A nanobody against a small CPxCG-related zinc finger protein

The starting nanobody sat across a helical face and an adjoining loop of its target, a small CPxCG-related zinc finger protein from bacterium BMS3Bbin02. All structures and binding effects here were computed, and none was measured.

Target sequence: MRCPYCDESGPRPEMHGHLTDDHPDKVVTETSWGRRFMELQCPECDESHRTEVKPRNTDPTFLEEHYRAIRLVAFDMFLYHWQDHHDQETKNE

Starting nanobody: QVQLQESGGGLVQAGGSLRLSCAASGIISRILFMAWYRQTPGKQRERIAIIYNYGKTEYVDSVKGRFTISRDDAKNTMYLQMNSLIPEDTAVYYCNLLDFDGNYLDSFWGRGTQVTVSS

A model of the two together, with the target as the first chain:
């Protein structure tokens, strides 16, 4: 699996971590009326992934991890789209 | 709902080792990370080790090289191997897990296990 933003490649678990840690600026977040949203635009097509991040509880530790948790969710969901539409394993036929 | 059960705590002499376990059970959708925290009386709970679903681990400086976090995905169990223990490691150790079910982020905590390091 190749990174859409740089020269890194690797299995899906490694790519998830790479995107979360090295490309944090690709996840745009906003707060509207106390609700938190995130958006991630695919760089190779018109697909965008926008969703609400809904904490089920008010755990103070979760609030400290909030921004990283948003990126973890965003890139995990994005990798299903990326893998299915843009990052096919190359084989000779 | 996820339940977390810590085990492996107890009394150990300085320089000794312990292995803590945290078994996760219940309805688990997608674990994003698992972590170990510790707390001494009168102080805030401190995250000392974390393991992400993509395999990366992070440690605070006070435990680097002495503690190792790991997990067994088949058993939904996380471990903390604690070597070269010192009296300053005496604390209640808590297991923590972040799960994403497609709609909600949920953070879960164990009840804690006491670790006491005598000199």
């Amino acid at each position: 699996m190749r990174c859409p933003y740089c020269d890194e490649s690797g299995p899906r678990p490694e790519m998830h971590g790479h995107l979360t840690d090295d490309h944090p600026d690709k996840v745009v977040t906003e707060t509207s009326w106390g609700r938190r949203f995130m958006e991630l635009q695919c760089p190779e097509c018109d697909e965008s992934h926008r969703t609400e991040v809904k904490p089920r509880n008010t755990d103070p530790t979760f609030l400290e991890e909030h921004y990283r948790a948003i990126r973890l969710v965003a890139f995990d969901m994005f990798l299903y789209h990326w893998q299915d539409h843009h990052d096919q394993e190359t084989k000779n036929e | 709902q996820v339940q977390l059960q810590e085990s492996g705590g107890g009394l150990v002499q300085a320089g000794g080792s312990l292995r803590l376990s945290c078994a996760a059970s219940g309805i688990i959708s997608r674990i994003l990370f698992m972590a170990w925290y510790r707390q001494t009386p009168g102080k805030q709970r401190e995250r000392i080790a974390i393991i992400y679903n993509y395999g990366k681990t992070e440690y605070v400086d006070s435990v680097k090289g002495r503690f190792t976090i790991s997990r067994d995905d088949a058993k939904n169990t996380m471990y903390l191997q604690m070597n070269s223990l010192i009296p300053e490691d005496t604390a209640v150790y808590y297991c923590n897990l972040l799960d994403f079910d497609g709609n909600y982020l949920d953070s879960f905590w164990g009840r804690g296990t006491q670790v006491t390091v005598s000199s």

Numbering runs sequentially along each chain, without an antibody scheme. CDR3 lay along the target's loop around Lys54 and Arg56 and covered its hydrophobic Val53, Phe62 and Val73. CDR2 met the target's His16, Asp21 and Arg68, while CDR1 reached its Leu72, Asp76 and Tyr80.

1. N103H+S107D, placed in the starting design, shifted predicted binding very unfavorably. The binder's Asn103 had only grazed target Lys54, but its Ser107 had hydrogen-bonded to target Asn57 and Asp59. The mutant could not be placed reliably, though an aspartate beside Asp59 would plausibly be repelled.

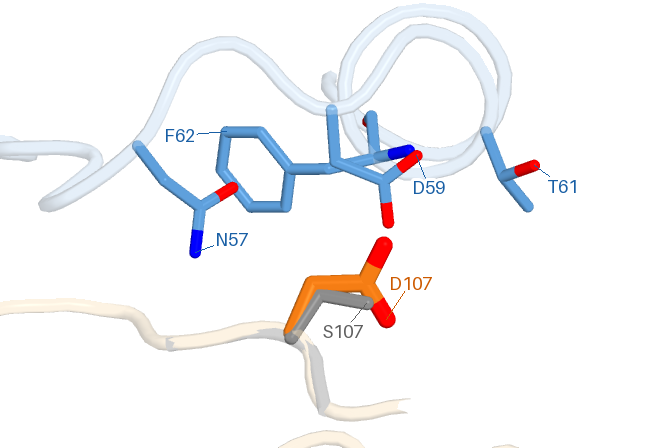
S107D overlaid on the earlier pose near target Asn57 and Asp59, with the old side chain gray, the new one orange and target residues blue. Dashes in these pictures mark polar contacts in a single prediction; the description keeps to bonds found in a majority of the models.

2. Where R30I+Y104Q was made, predicted affinity fell sharply. The binder's Arg30 had formed a salt bridge with target Asp76 and a hydrogen bond with Tyr80, neither possible for an isoleucine side chain. Glutamine also removed the ring that had rested against target Lys54 and Arg56. No dependable pose emerged.

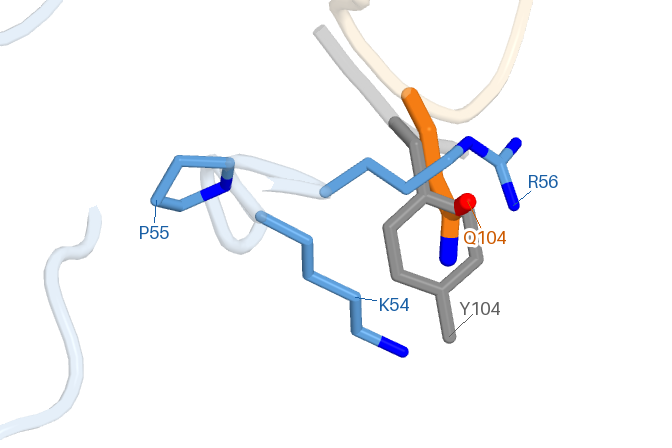
Y104Q overlaid on the earlier pose near target Lys54, Pro55 and Arg56.

3. The N53K+Y54T+K56Y edits severely compromised predicted affinity and left the pose uncertain. In the binder, Asn53 had hydrogen-bonded to target His16, Tyr54 had bridged target Asp21 and Arg68 while lying against Leu72, and Lys56 had paired with Asp21. Threonine's short reach and the lost positive charge at 56 were both plausible costs.

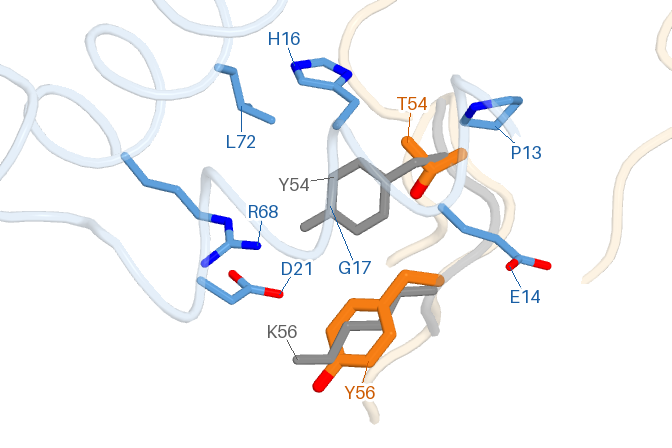
Y54T+K56Y overlaid on the earlier pose near target His16, Asp21, Arg68 and Leu72.

4. For Y52F+Y54H+S107M, binding was expected to be far weaker than in the starting design. The edits removed hydroxyls from binder side chains that had hydrogen-bonded to target Arg68, Asp21 and Asp59. Those bonds may have mattered, but the model offered no trustworthy replacement contacts.

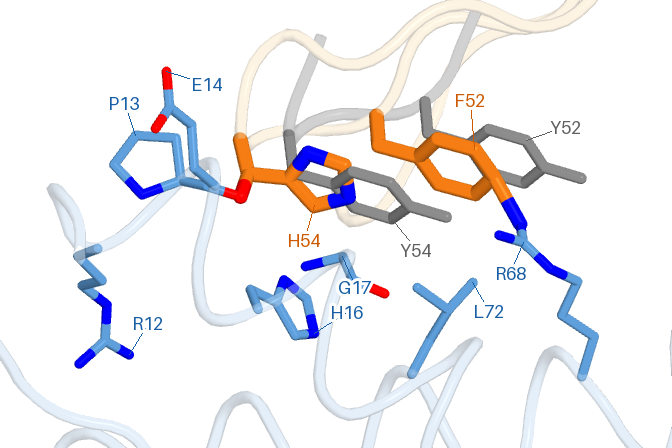
Y54H+Y52F near target His16, Gly17, Arg68 and Leu72.

5. With R30N+N53Y+D101E, predicted binding weakened, and the pose was unresolved. Asparagine could not keep the salt bridge to target Asp76, and tyrosine added bulk beside target His16. Glutamate retained the charge that had paired with target Arg56, though on a longer arm.

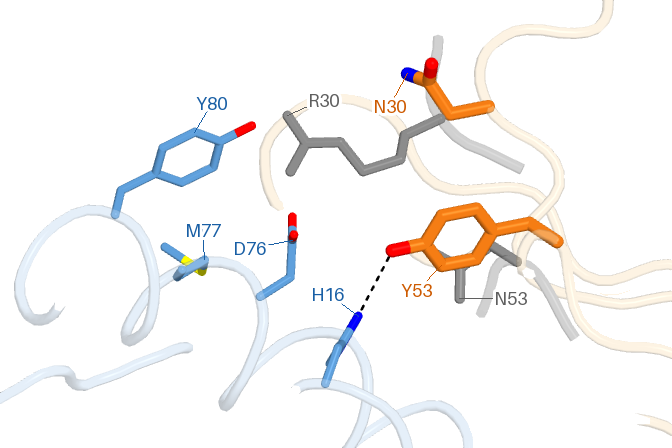
N53Y+R30N near target His16, Asp76 and Tyr80.

6. N53D+N103K shifted modelled binding strongly for the worse. Aspartate charged the binder position that had bonded to target His16, and lysine put a positive charge near target Lys54. Repulsion there was conceivable, but without a reliable pose the loss remained unexplained.

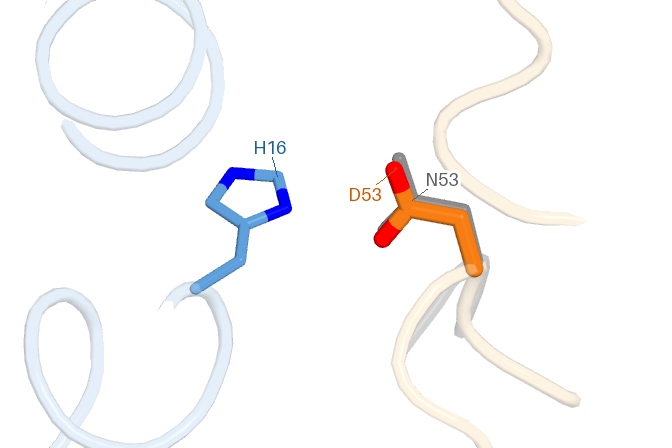
N53D beside target His16.

7. Where R30Y+S107N was made, computed affinity dropped steeply. Tyrosine gave up the charge facing target Asp76, and asparagine enlarged the small binder residue bonded to target Asp59. Either could have contributed to the poorly defined complex.

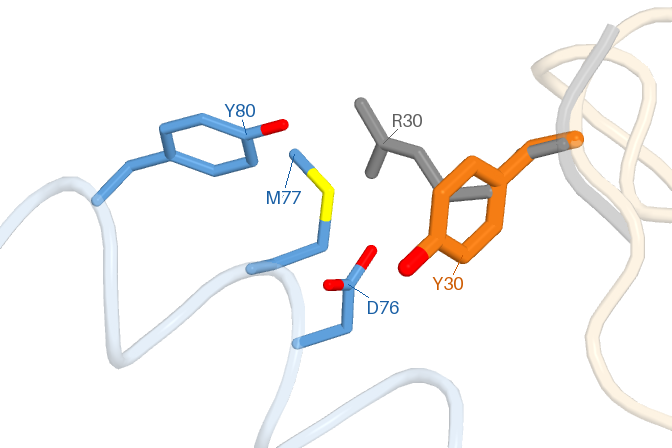
R30Y overlaid on the earlier pose near target Asp76, Met77 and Tyr80.

8. The F100L+L105M edits badly compromised predicted affinity. The binder's Phe100 had touched target Val73, and its Leu105 had nestled among target Val53, Phe62 and Val73. The new residues could not be located with confidence, but the result suggested that being hydrophobic was not enough and that shape mattered.

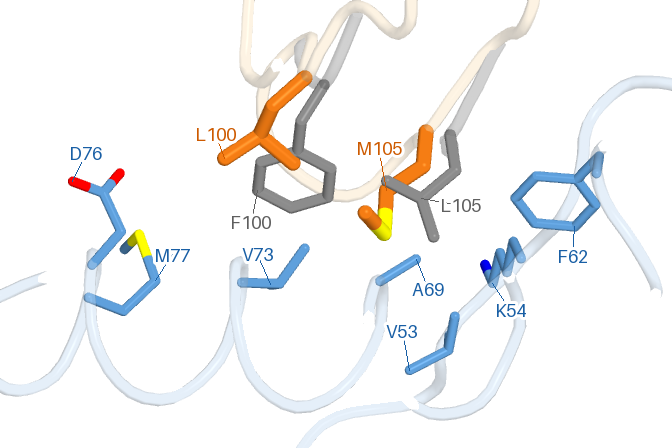
L105M+F100L overlaid on the earlier pose near target Val53, Phe62 and Val73.

9. For R30V+Y104Q, expected binding was far weaker, again with no settled pose. As in mutant 2, the binder lost both its charge opposite target Asp76 and its ring against target Lys54 and Arg56, so the two costs could not be separated.

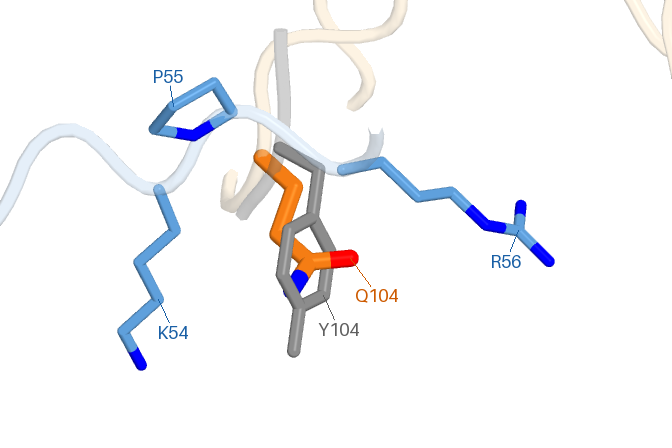
Y104Q near target Lys54, Pro55 and Arg56.

10. With K56R+L105F, predicted binding improved, and this mutant became the best design so far. The binder's Phe105 kept leucine's hydrophobic contacts and its backbone hydrogen bonds to target Lys54 and Arg56, and also reached target Ile70, probably filling the site better. The binder's new Arg56 kept the salt bridge to target Asp21 and lay against target Arg68 despite their like charges. Elsewhere, binder Leu32 moved from target Leu72 to Ala69 and Val73, and binder Phe33 gained Ala69. Binder Tyr37 left target Thr61, and binder Tyr52 lost its hydrogen bond to Arg68. Neither edit could be credited alone.

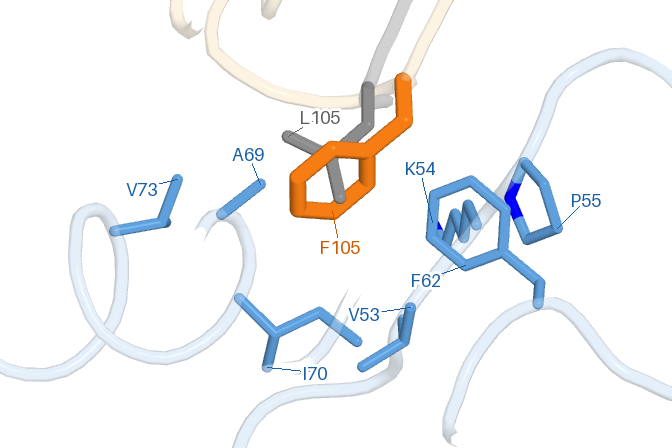
L105F among target Val53, Phe62, Ile70 and Val73.

11. L32I+F33E+Y104E, placed in the best design so far, shifted predicted binding very unfavorably. The binder's Ile32 still touched target Ala69 and Val73. Its Glu33 traded the ring's contact with target His66 and Ala69 for a hydrogen bond to His66, and its Glu104 kept target Lys54 but lost Arg56. Even with a new bond from binder Arg47 to the backbone of target Glu65, polar contacts apparently did not replace the aromatic surface.

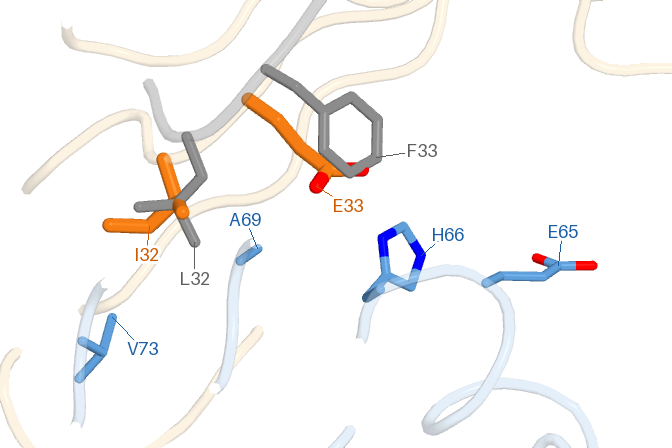
L32I+F33E near target His66, Ala69 and Val73.

12. Where I28L+N53S+F100W was made, predicted affinity climbed, and this became the best design so far. Binder position 28 had no lasting target contact before or after, and Ser53 only brushed target Leu72, as Asn53 had by then. The binder's Trp100 met the same target residues as phenylalanine, Val73 and Met77. Its larger ring may have covered them better, but unchanged partners did not explain the gain.

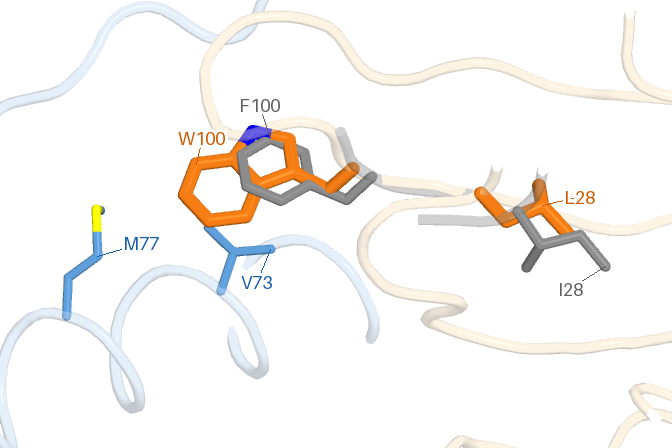
F100W+I28L, with target Val73 and Met77.

13. The L32T+Y52F+D101W edits greatly compromised predicted affinity relative to the best design so far. The binder's Thr32 kept target Leu72 but lost Ala69 and Val73, while its Phe52 still lay against target Arg68. Tryptophan gave up the salt bridge to target Arg56 and found no stable partner. Binder Phe105 gained target Ala69, but binder Asn103 lost a hydrogen bond it had acquired to target Lys54. The lost hydrophobic cover and charge pairing were the likeliest costs.

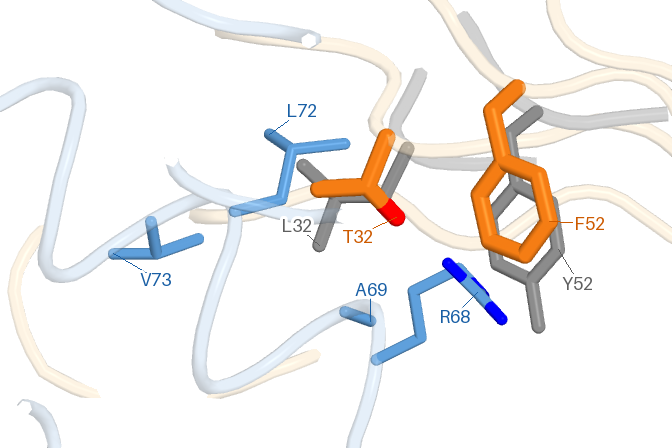
L32T+Y52F near target Arg68, Ala69, Leu72 and Val73.

14. For Y54T+N103G+F105M, expected binding was far weaker than that of the best design so far, and the pose was uncertain. Threonine removed the tyrosine linking target Asp21 and Arg68, and glycine left no side chain to bond with target Lys54. Methionine replaced the ring among target Val53, Phe62, Ile70 and Val73, probably with a poorer fit.

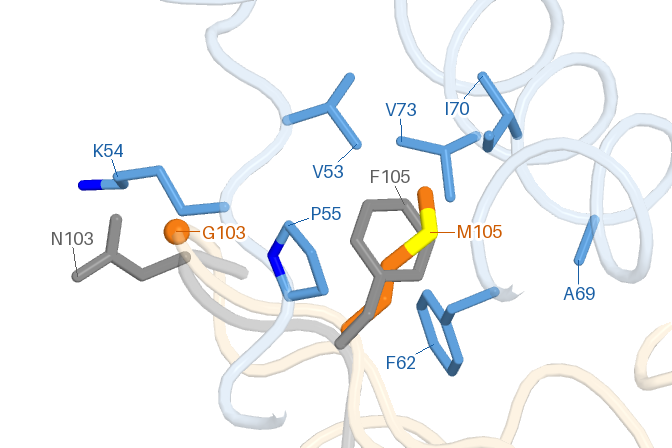
F105M+N103G near target Val53, Lys54, Phe62 and Ile70.

15. With R56M+D106F, predicted binding weakened greatly. Each edit removed a salt-bridging charge: binder Arg56 had paired with target Asp21, and binder Asp106 with target Arg56. No convincing pose remained, suggesting that hydrophobic side chains were poor substitutes at one or both sites.

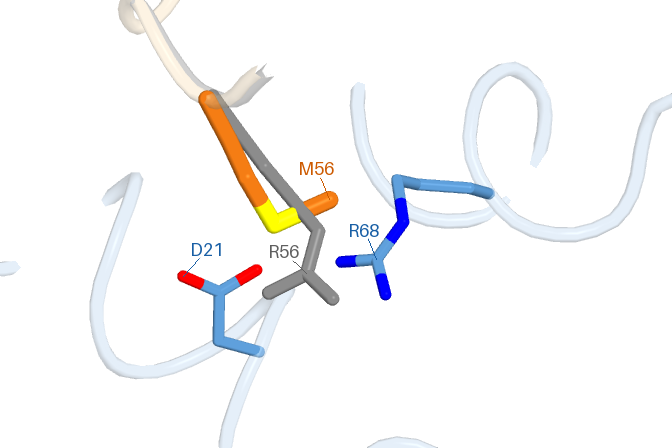
R56M overlaid on the earlier pose near target Asp21 and Arg68.

16. R56K+E58D+N103I shifted predicted binding unfavorably. The binder's Lys56 stayed beside target Arg68 but missed Asp21, although lysine had reached it in the starting design. The binder's Glu58 had by now formed a salt bridge with target Arg68, which the shorter aspartate lost, perhaps leaving the neighboring positive charges less well balanced. Isoleucine gave up the hydrogen bond to target Lys54 and only skimmed that residue and Glu52.

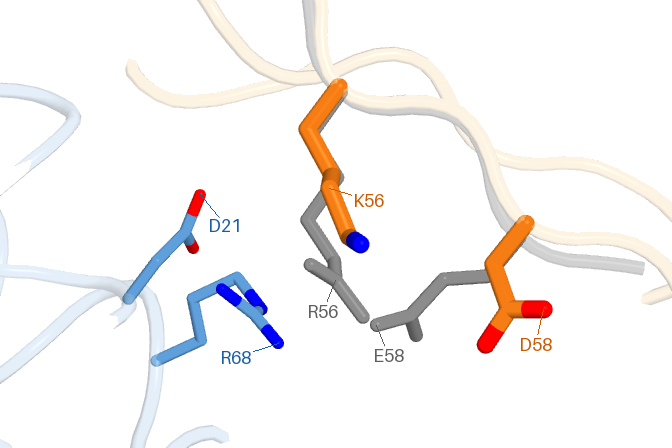
R56K+E58D near target Asp21 and Arg68.

17. Where N103H+F105E was made, modelled affinity fell steeply, with no reliable pose. Histidine replaced the asparagine bonded to target Lys54. Glutamate put a charge where the ring had met target Val53, Phe62, Ile70 and Val73, a setting in which shedding its water would probably be costly.

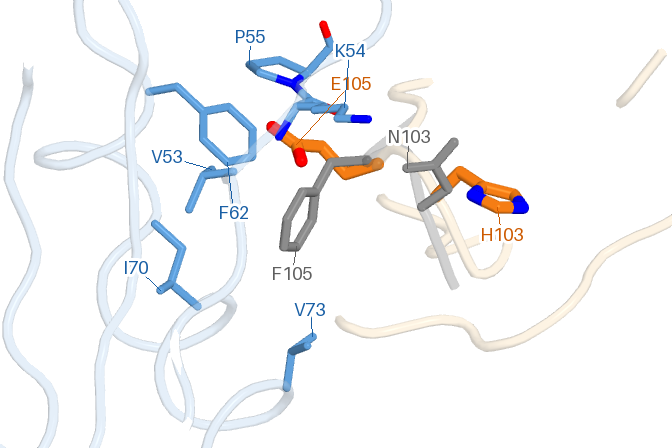
F105E+N103H overlaid on the earlier pose near target Val53, Lys54, Phe62 and Ile70.

Mutant 12 was the best overall, carrying I28L+N53S+K56R+F100W+L105F. It was predicted to bind far better than the start, with moderate confidence in its interface.

Final nanobody: QVQLQESGGGLVQAGGSLRLSCAASGILSRILFMAWYRQTPGKQRERIAIIYSYGRTEYVDSVKGRFTISRDDAKNTMYLQMNSLIPEDTAVYYCNLLDWDGNYFDSFWGRGTQVTVSS

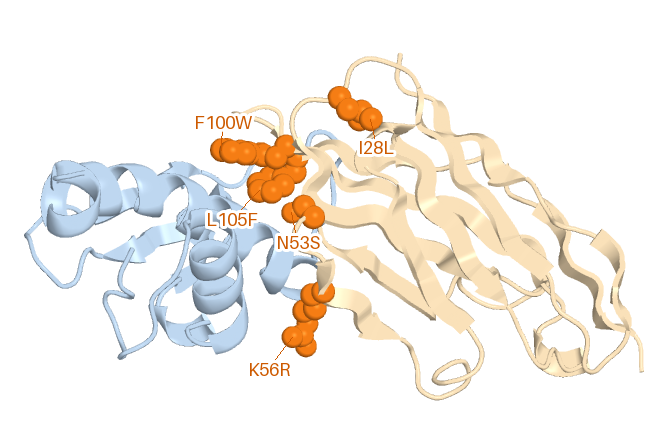
The final complex, with the target pale blue, the binder pale orange and side chains that differ from the start as orange spheres.

Because edits always came together, preferences at single positions remained inferences. The predictions favored large aromatic side chains over the target's hydrophobic patch: binder Phe105 among Val53, Phe62, Ile70 and Val73, with its backbone bonded to the target loop, and binder Trp100 over Val73 and Met77. The binder's Leu32, Phe33 and Leu98 extended that cover, its Tyr104 lay along the loop, and its Tyr54 bridged target Asp21 and Arg68.

Around this core, the predictions favored complementary charges with enough reach: binder Arg30 to target Asp76, binder Arg56 to target Asp21, binder Glu58 to target Arg68, and binder Asp101 and Asp106 to target Arg56. Small polar residues suited binder positions 53, 103 and 107. The changes to avoid, by these predictions, were shrinking or charging the aromatic anchors and removing or shortening the salt-bridging side chains.